Researcher: This site on an ankyrin domain-containing protein from Arcobacteraceae mixes exposed aromatic and aliphatic side chains with charged ones, so a binder must cover greasy surface without stranding charges.

The target is: MCSNIFLNSKLNQKNSSTIFTELIENNSWDILIKMFSLRILDVNTRDCKGRNALYWAMLKNKADVIKILIDLNIDQFVSPNLLAMNFAVYLDNVKVLRCLKNCGLDLDVIDEVNTTPLIYAILYKKSNSIKFLLSNGADVNHEDFMGNCPKNLI

The starting two-helix minibinder is: MTVPFLYRVFDILMSRPRSLLETAREELGMPDAEVEAEEREFERFMRGRLRKQVRKARRRARAQ

Backbone model:
Amino acid sequence: MCSNIFLNSKLNQKNSSTIFTELIENNSWDILIKMFSLRILDVNTRDCKGRNALYWAMLKNKADVIKILIDLNIDQFVSPNLLAMNFAVYLDNVKVLRCLKNCGLDLDVIDEVNTTPLIYAILYKKSNSIKFLLSNGADVNHEDFMGNCPKNLI
Amino acid sequence: MTVPFLYRVFDILMSRPRSLLETAREELGMPDAEVEAEEREFERFMRGRLRKQVRKARRRARAQ
Repeated sequence: MCSNIFLNSKLNQKNSSTIFTELIENNSWDILIKMFSLRILDVNTRDCKGRNALYWAMLKNKADVIKILIDLNIDQFVSPNLLAMNFAVYLDNVKVLRCLKNCGLDLDVIDEVNTTPLIYAILYKKSNSIKFLLSNGADVNHEDFMGNCPKNLI
Repeated sequence: MTVPFLYRVFDILMSRPRSLLETAREELGMPDAEVEAEEREFERFMRGRLRKQVRKARRRARAQ
């Protein structure tokens, strides 16, 4: 037992990433959340491609897990340079979008290129996301660094 | 905004579809052709926006 690589190395960053990845692959969400709550595993642990638990919960459509992770203050950059709200738009998943909104995330969050989820929804032609964002008051007047503005694109 | 800054913004935007599309491809089973078509269309549109913004930035610089 003590010679098990899992037990001997659970605290370093690489072994945390391995444990995290295995829990995600096995859909062991209750165990993963328990480990986060007990601080055995950092809530912002990432897999080898930089994706955190919120990324995977959103991809797997786990609204209950999404709420818990946000309450644990997980990083909203779900992968390098990708904000959770923009990822929800790409997935075009209204259940996930609504979950993020109800958790208090900003529908008009601005990224490093001054773009918003609504602009991304229009550019990627994510029809369900456009409808959701507009019906929930997303800003149609914002202009990103490339000159994209929703009111001129709709 | 300066012309070099606009090209940096464009480079950032072009790098993102790969990260999103890799995951969608693997987990959602999206066909490669559909993913590649989406990427090409996004890039084509953004090159048009970049050209417009570069022209605007050059006009602004000459007016100073």

How should I read the outcomes?

Modeller: All structures and binding effects here are computed predictions, not laboratory measurements. Each step mutates the reference, the best binder so far, and its mutations carry forward only if it does better.

Researcher: What do Met1Val, Thr23Ser, Glu38Asp and Gln53Arg do?

Modeller: They are predicted to weaken binding. Ser23 keeps a hydrogen bond to target Arg51 but not Tyr55, and the shorter Asp38 loses target Tyr90, Tyr124 and Lys126. Val1 and Arg53 both let go of target Phe145. Any of these losses could contribute.

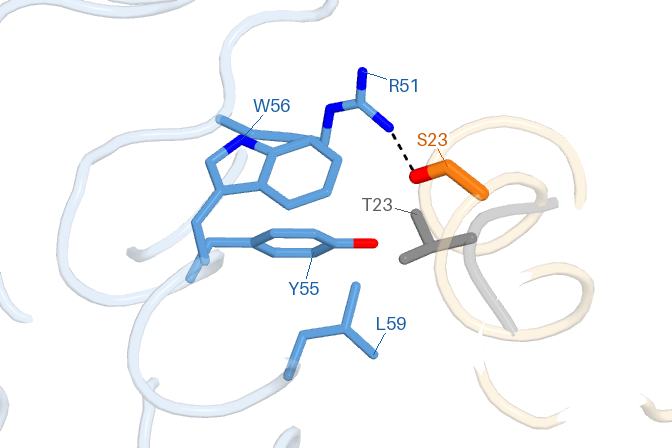
Thr23Ser, with the old side chain gray, the new one orange, and target Arg51, Tyr55, Trp56 and Leu59 blue. Only one of the repeated predictions is pictured each time, with dashes for its possible hydrogen bonds; the text counts only contacts that most of the models share.

Researcher: And Arg16Asn, Leu20Arg, Glu22Asp and Glu27Val?

Modeller: This is expected to be a far weaker binder, with no reliable placement. Asn16 cannot reproduce arginine's salt bridges to target Asp111 and Glu112, and Arg20 puts charge where leucine met target Leu82 and Tyr90. Both are plausible causes.

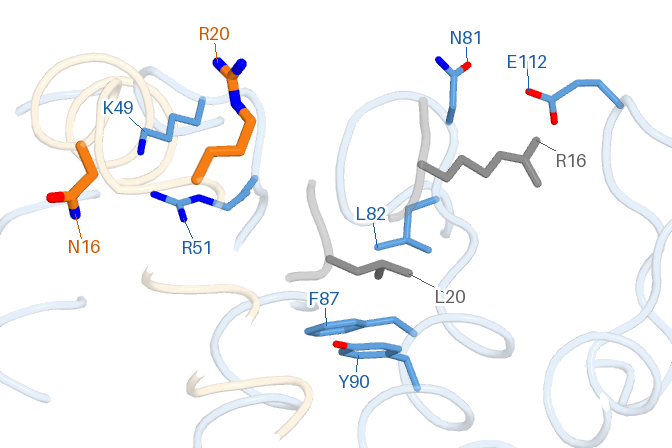
Arg16Asn and Leu20Arg overlaid on the earlier pose, with target Leu82, Tyr90 and Glu112.

Researcher: What about Val9Arg, Leu13Val and Arg49Leu?

Modeller: They are expected to hurt greatly, leaving the pose uncertain. Val9 sat against target Val113, Phe145 and Met146, a greasy patch that probably suits arginine poorly. Leu49 also lacks the groups that hydrogen-bonded to target Asn148 and the neighbouring backbone.

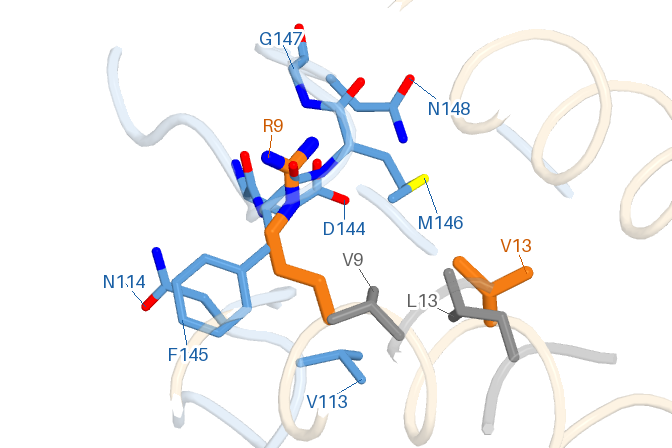
Val9Arg and Leu13Val overlaid on the earlier pose, with target Val113, Phe145 and Met146.

Researcher: Met1Leu, Leu6Val, Leu21Gln and Gln53Phe?

Modeller: The modelled interface deteriorates sharply, and no dependable pose remains. Phe53 cannot donate glutamine's hydrogen bond to the target's Phe145 backbone, while Gln21 replaces a hydrophobic neighbour of target Tyr90. Their effects cannot be separated from the other mutations.

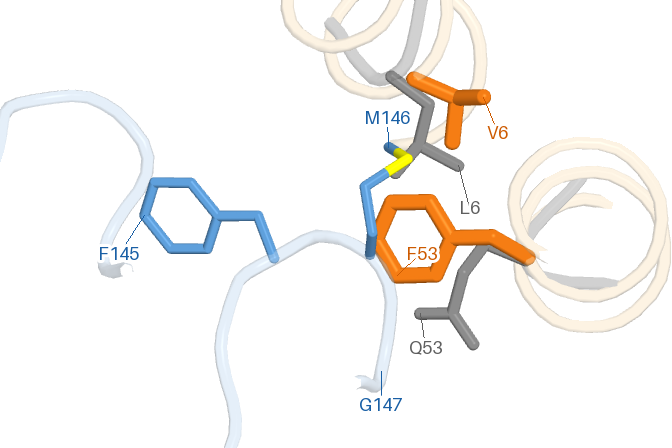
Gln53Phe and Leu6Val overlaid on the earlier pose, with target Phe145 and Met146.

Researcher: How do Leu20Trp, Leu21Ile and Thr23Arg fare?

Modeller: They are predicted to impair binding severely. With no trustworthy pose, I can only infer crowding: much larger residues replace the leucine beside target Leu82 and the threonine bonded to target Arg51, which might also repel Arg23.

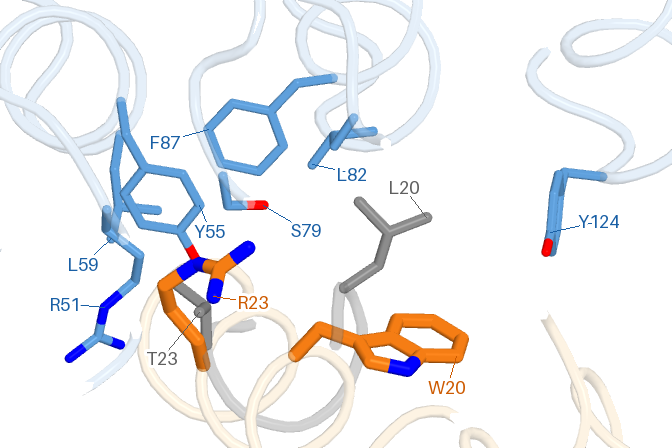
Leu20Trp and Thr23Arg overlaid on the earlier pose, with target Arg51, Tyr55 and Leu82.

Researcher: And Arg8Glu, Ile12Ala and Gly48Ser?

Modeller: Predicted binding is much weaker, and the placement is unresolved. Of the three, only Ile12 touched the target steadily, at Glu112 and Val113. Alanine would cover less of that surface, though the charge reversal at binder position 8 could matter too.

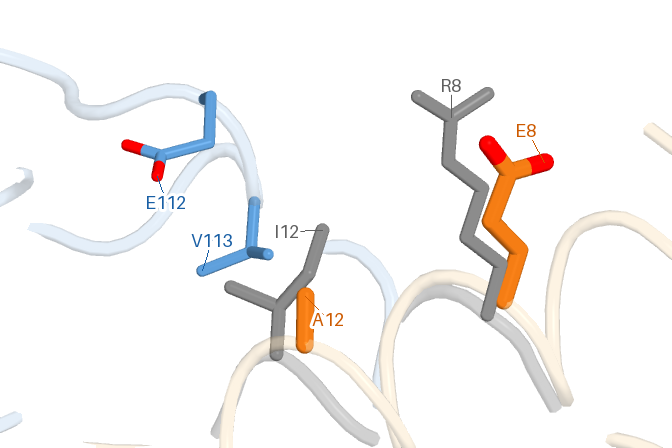
Ile12Ala and Arg8Glu overlaid on the earlier pose, with target Glu112 and Val113.

Researcher: What does Ile12Arg do alone?

Modeller: It is expected to hurt badly. Arginine might seem a natural partner for target Glu112, which isoleucine touched, yet no convincing pose emerges. Nearby opposite charge is evidently not enough in this sequence.

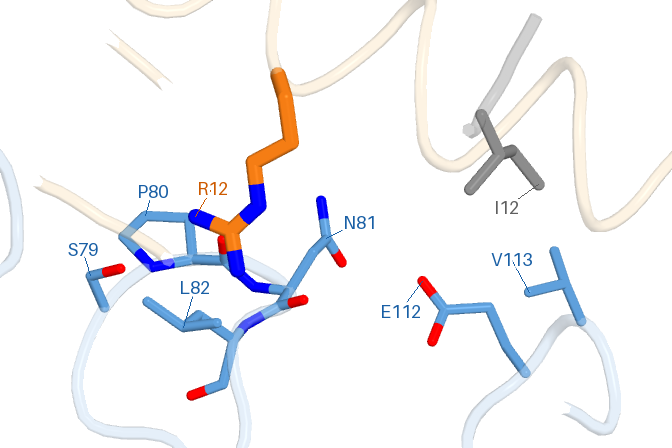
Ile12Arg overlaid on the earlier pose, with target Asn81, Glu112 and Val113.

Researcher: And Leu21Tyr?

Modeller: It is predicted to strengthen binding and enters the reference. Leucine leaned on target Tyr90; tyrosine instead lies against target Tyr124 and hydrogen-bonds to it, a pairing that probably suits its ring and hydroxyl. Binder Ser19 also gains a hydrogen bond to target Ser79.

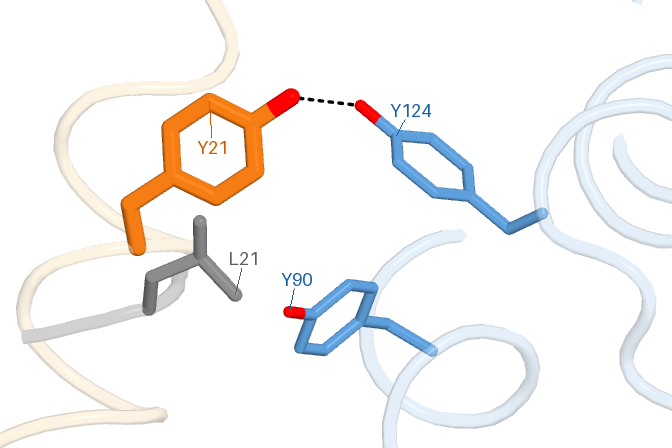
Leu21Tyr with target Tyr90 and Tyr124.

Researcher: What about Ile12Arg, Ser19Met, Arg49Gln and Arg60Ala?

Modeller: The modelled interface improves, so all four carry forward. Arg12 retains isoleucine's contacts, adding a salt bridge to target Glu112 and a hydrogen bond to Asn81. Met19 trades serine's hydrogen bond for contact with target Lys49 and Arg51. Gln49 holds target Asn148 but loses Gly147, and position 60 has no steady contact. Since Ile12Arg alone was unfavourable, its effect appears to depend on the surrounding sequence.

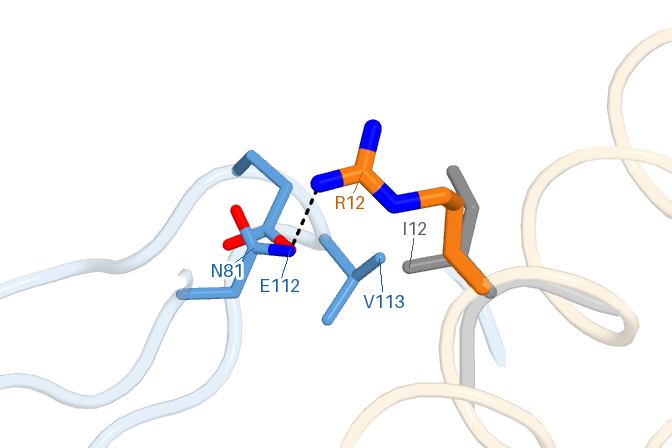
Ile12Arg with target Asn81, Glu112 and Val113.

Researcher: Tyr7Arg, Tyr21Leu and Glu36Arg?

Modeller: This step is expected to give a weaker binder. Leu21 loses the hydrogen bond to target Tyr124 and only grazes Tyr90. Neither arginine engages the target steadily, but their added positive charge might also contribute.

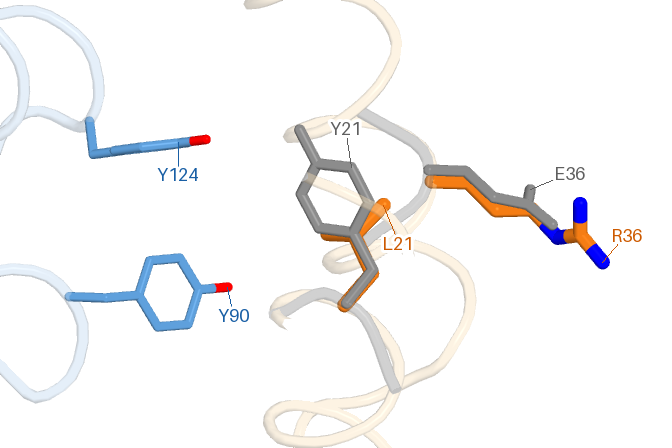
Tyr21Leu and Glu36Arg with target Tyr90 and Tyr124.

Researcher: How do Leu13Lys, Glu41Thr and Phe45Trp fare?

Modeller: They are predicted to weaken binding greatly, and the binder shifts. Lys13 loses target Met146 and brings charge to a hydrophobic spot, while Thr41 forfeits the salt bridge to target Lys125. Trp45 still meets target Leu123 and Leu153, although its bulk could contribute to the shift.

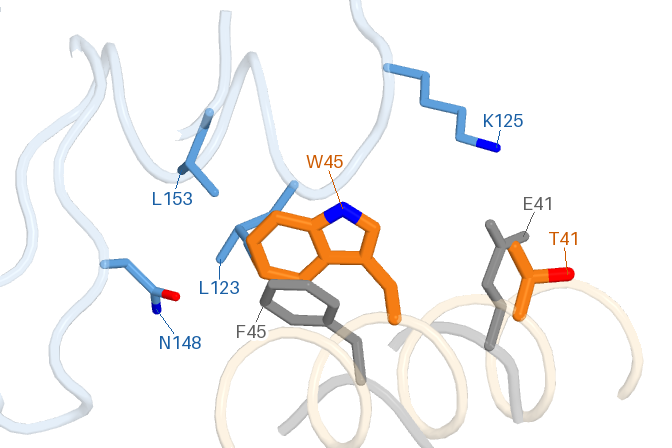
Phe45Trp and Glu41Thr with target Leu123, Lys125 and Leu153.

Researcher: And Arg12Ala, Met19Asp, Tyr21Leu and Met46Leu?

Modeller: The modelled interface deteriorates. All four new residues make only glancing contact. Ala12 gives up the polar links to target Asn81 and Glu112, and Leu46 lacks methionine's fit against target Leu123 and Met146, suggesting a generally looser interface.

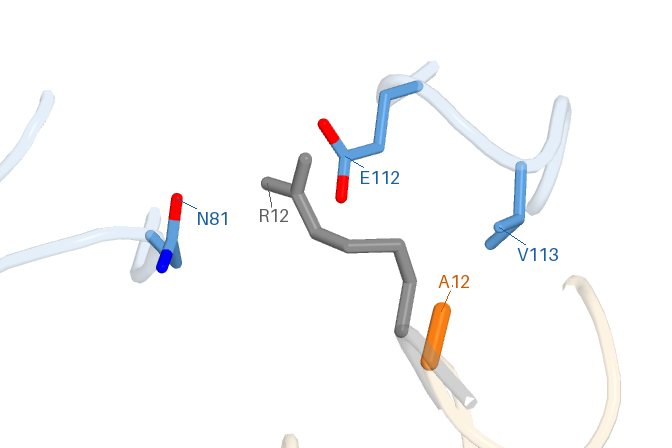
Arg12Ala with target Asn81, Glu112 and Val113.

Researcher: What about Arg16Lys, Glu27Asp, Glu41Asp and Phe42Arg?

Modeller: A much weaker binder is expected. Lys16 keeps both salt bridges but loses the hydrogen bond to target Tyr120. Asp27 loses target Arg51 and Trp56, Asp41 loses target Lys125, and Arg42 loses target Leu123. The aspartates preserve charge but seem to lack the reach.

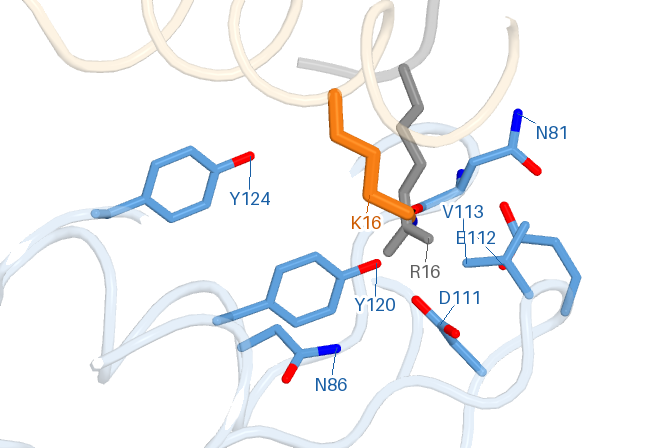
Arg16Lys with target Asp111, Glu112 and Tyr120.

Researcher: Val9Leu, Met19Tyr and Leu20Ser?

Modeller: They are predicted to impair binding heavily, with no settled pose. Small, polar Ser20 probably cannot cover target Leu82 and Tyr90 as leucine did, and the bulkier Leu9 and Tyr19 may fit poorly.

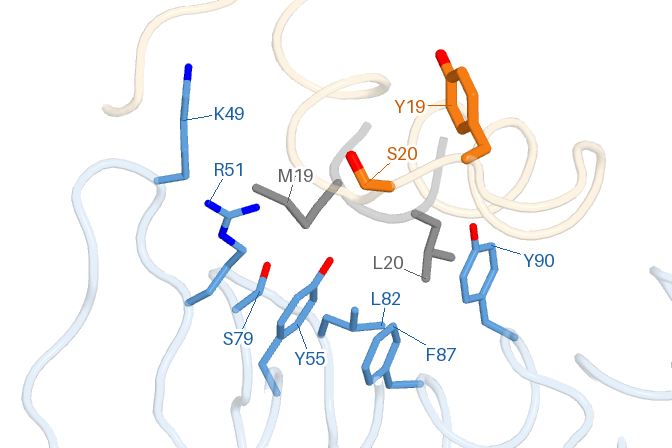
Leu20Ser and Met19Tyr overlaid on the earlier pose, with target Arg51, Leu82 and Tyr90.

Researcher: And Pro17Ala, Tyr21Leu and Glu26Asp?

Modeller: Together they are expected to help, and this becomes the reference. Their own contacts do not explain it: Leu21 loses the bond to target Tyr124, Asp26 loses a salt bridge to target Lys49, and Ala17, like proline, just brushes target Tyr124. Elsewhere, binder Leu13, Arg16 and Met19 gain target Tyr120, the Asn81 backbone and Leu82 respectively, though binder Arg12 loses its Asn81 bond. Replacing a helical proline may let the helix settle, but that mutation is not isolated.

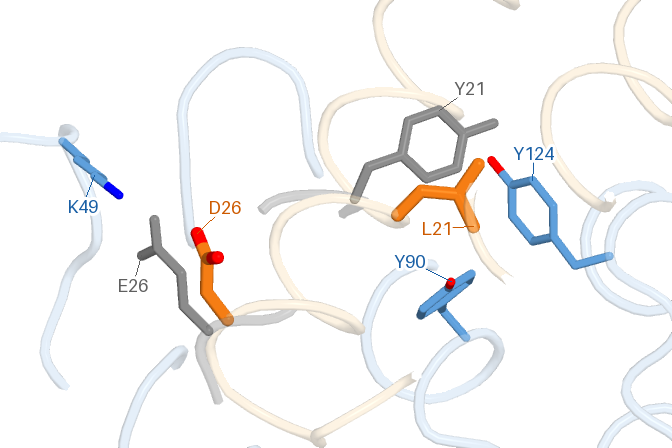
Tyr21Leu and Glu26Asp with target Lys49, Tyr90 and Tyr124.

Researcher: What do Leu21Ile, Glu27Asn and Phe45Ile do?

Modeller: They are predicted to weaken binding. Neutral Asn27 loses the salt bridge to target Arg51 and contact with Trp56. Ile45 falls short of phenylalanine's coverage of target Leu123 and Leu153, while Ile21 remains peripheral.

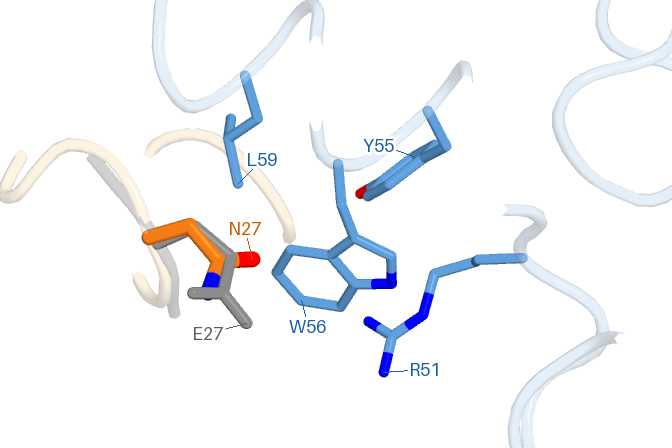
Glu27Asn with target Arg51, Trp56 and Leu59.

Researcher: Which design comes out best?

Modeller: The one carrying Ile12Arg, Pro17Ala, Ser19Met, Glu26Asp, Arg49Gln and Arg60Ala, with position 21 back to leucine. It is expected to be a far stronger binder than the start.

Its sequence is: MTVPFLYRVFDRLMSRARMLLETARDELGMPDAEVEAEEREFERFMRGQLRKQVRKARRAARAQ

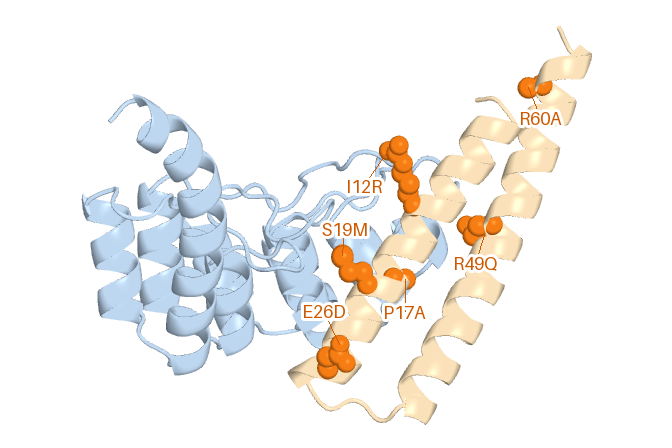
The final complex, with the target pale blue, the binder pale orange and side chains that differ from the start as orange spheres.

Researcher: So what does this target want?

Modeller: The predictions favour hydrophobic coverage bordered by long charged side chains, though most evidence comes from grouped mutations. Binder Val9 and Leu13 cover the target's Val113 and Met146 patch, Leu20 sits among target Leu82, Phe87, Tyr90 and Tyr124, and binder Phe42, Phe45 and Met46 cover the region around target Leu123.

For polar pairs, they favour Arg16 at target Asp111, Glu112 and Tyr120, Thr23 at target Tyr55, Glu27 at target Arg51, and Glu41 at target Lys125. Binder positions 12 and 21 are best judged alongside the accompanying mutations. The predictions argue against charged or polar residues at the hydrophobic positions, extra bulk at 20 and 23, and shortening the glutamates at 27 and 41.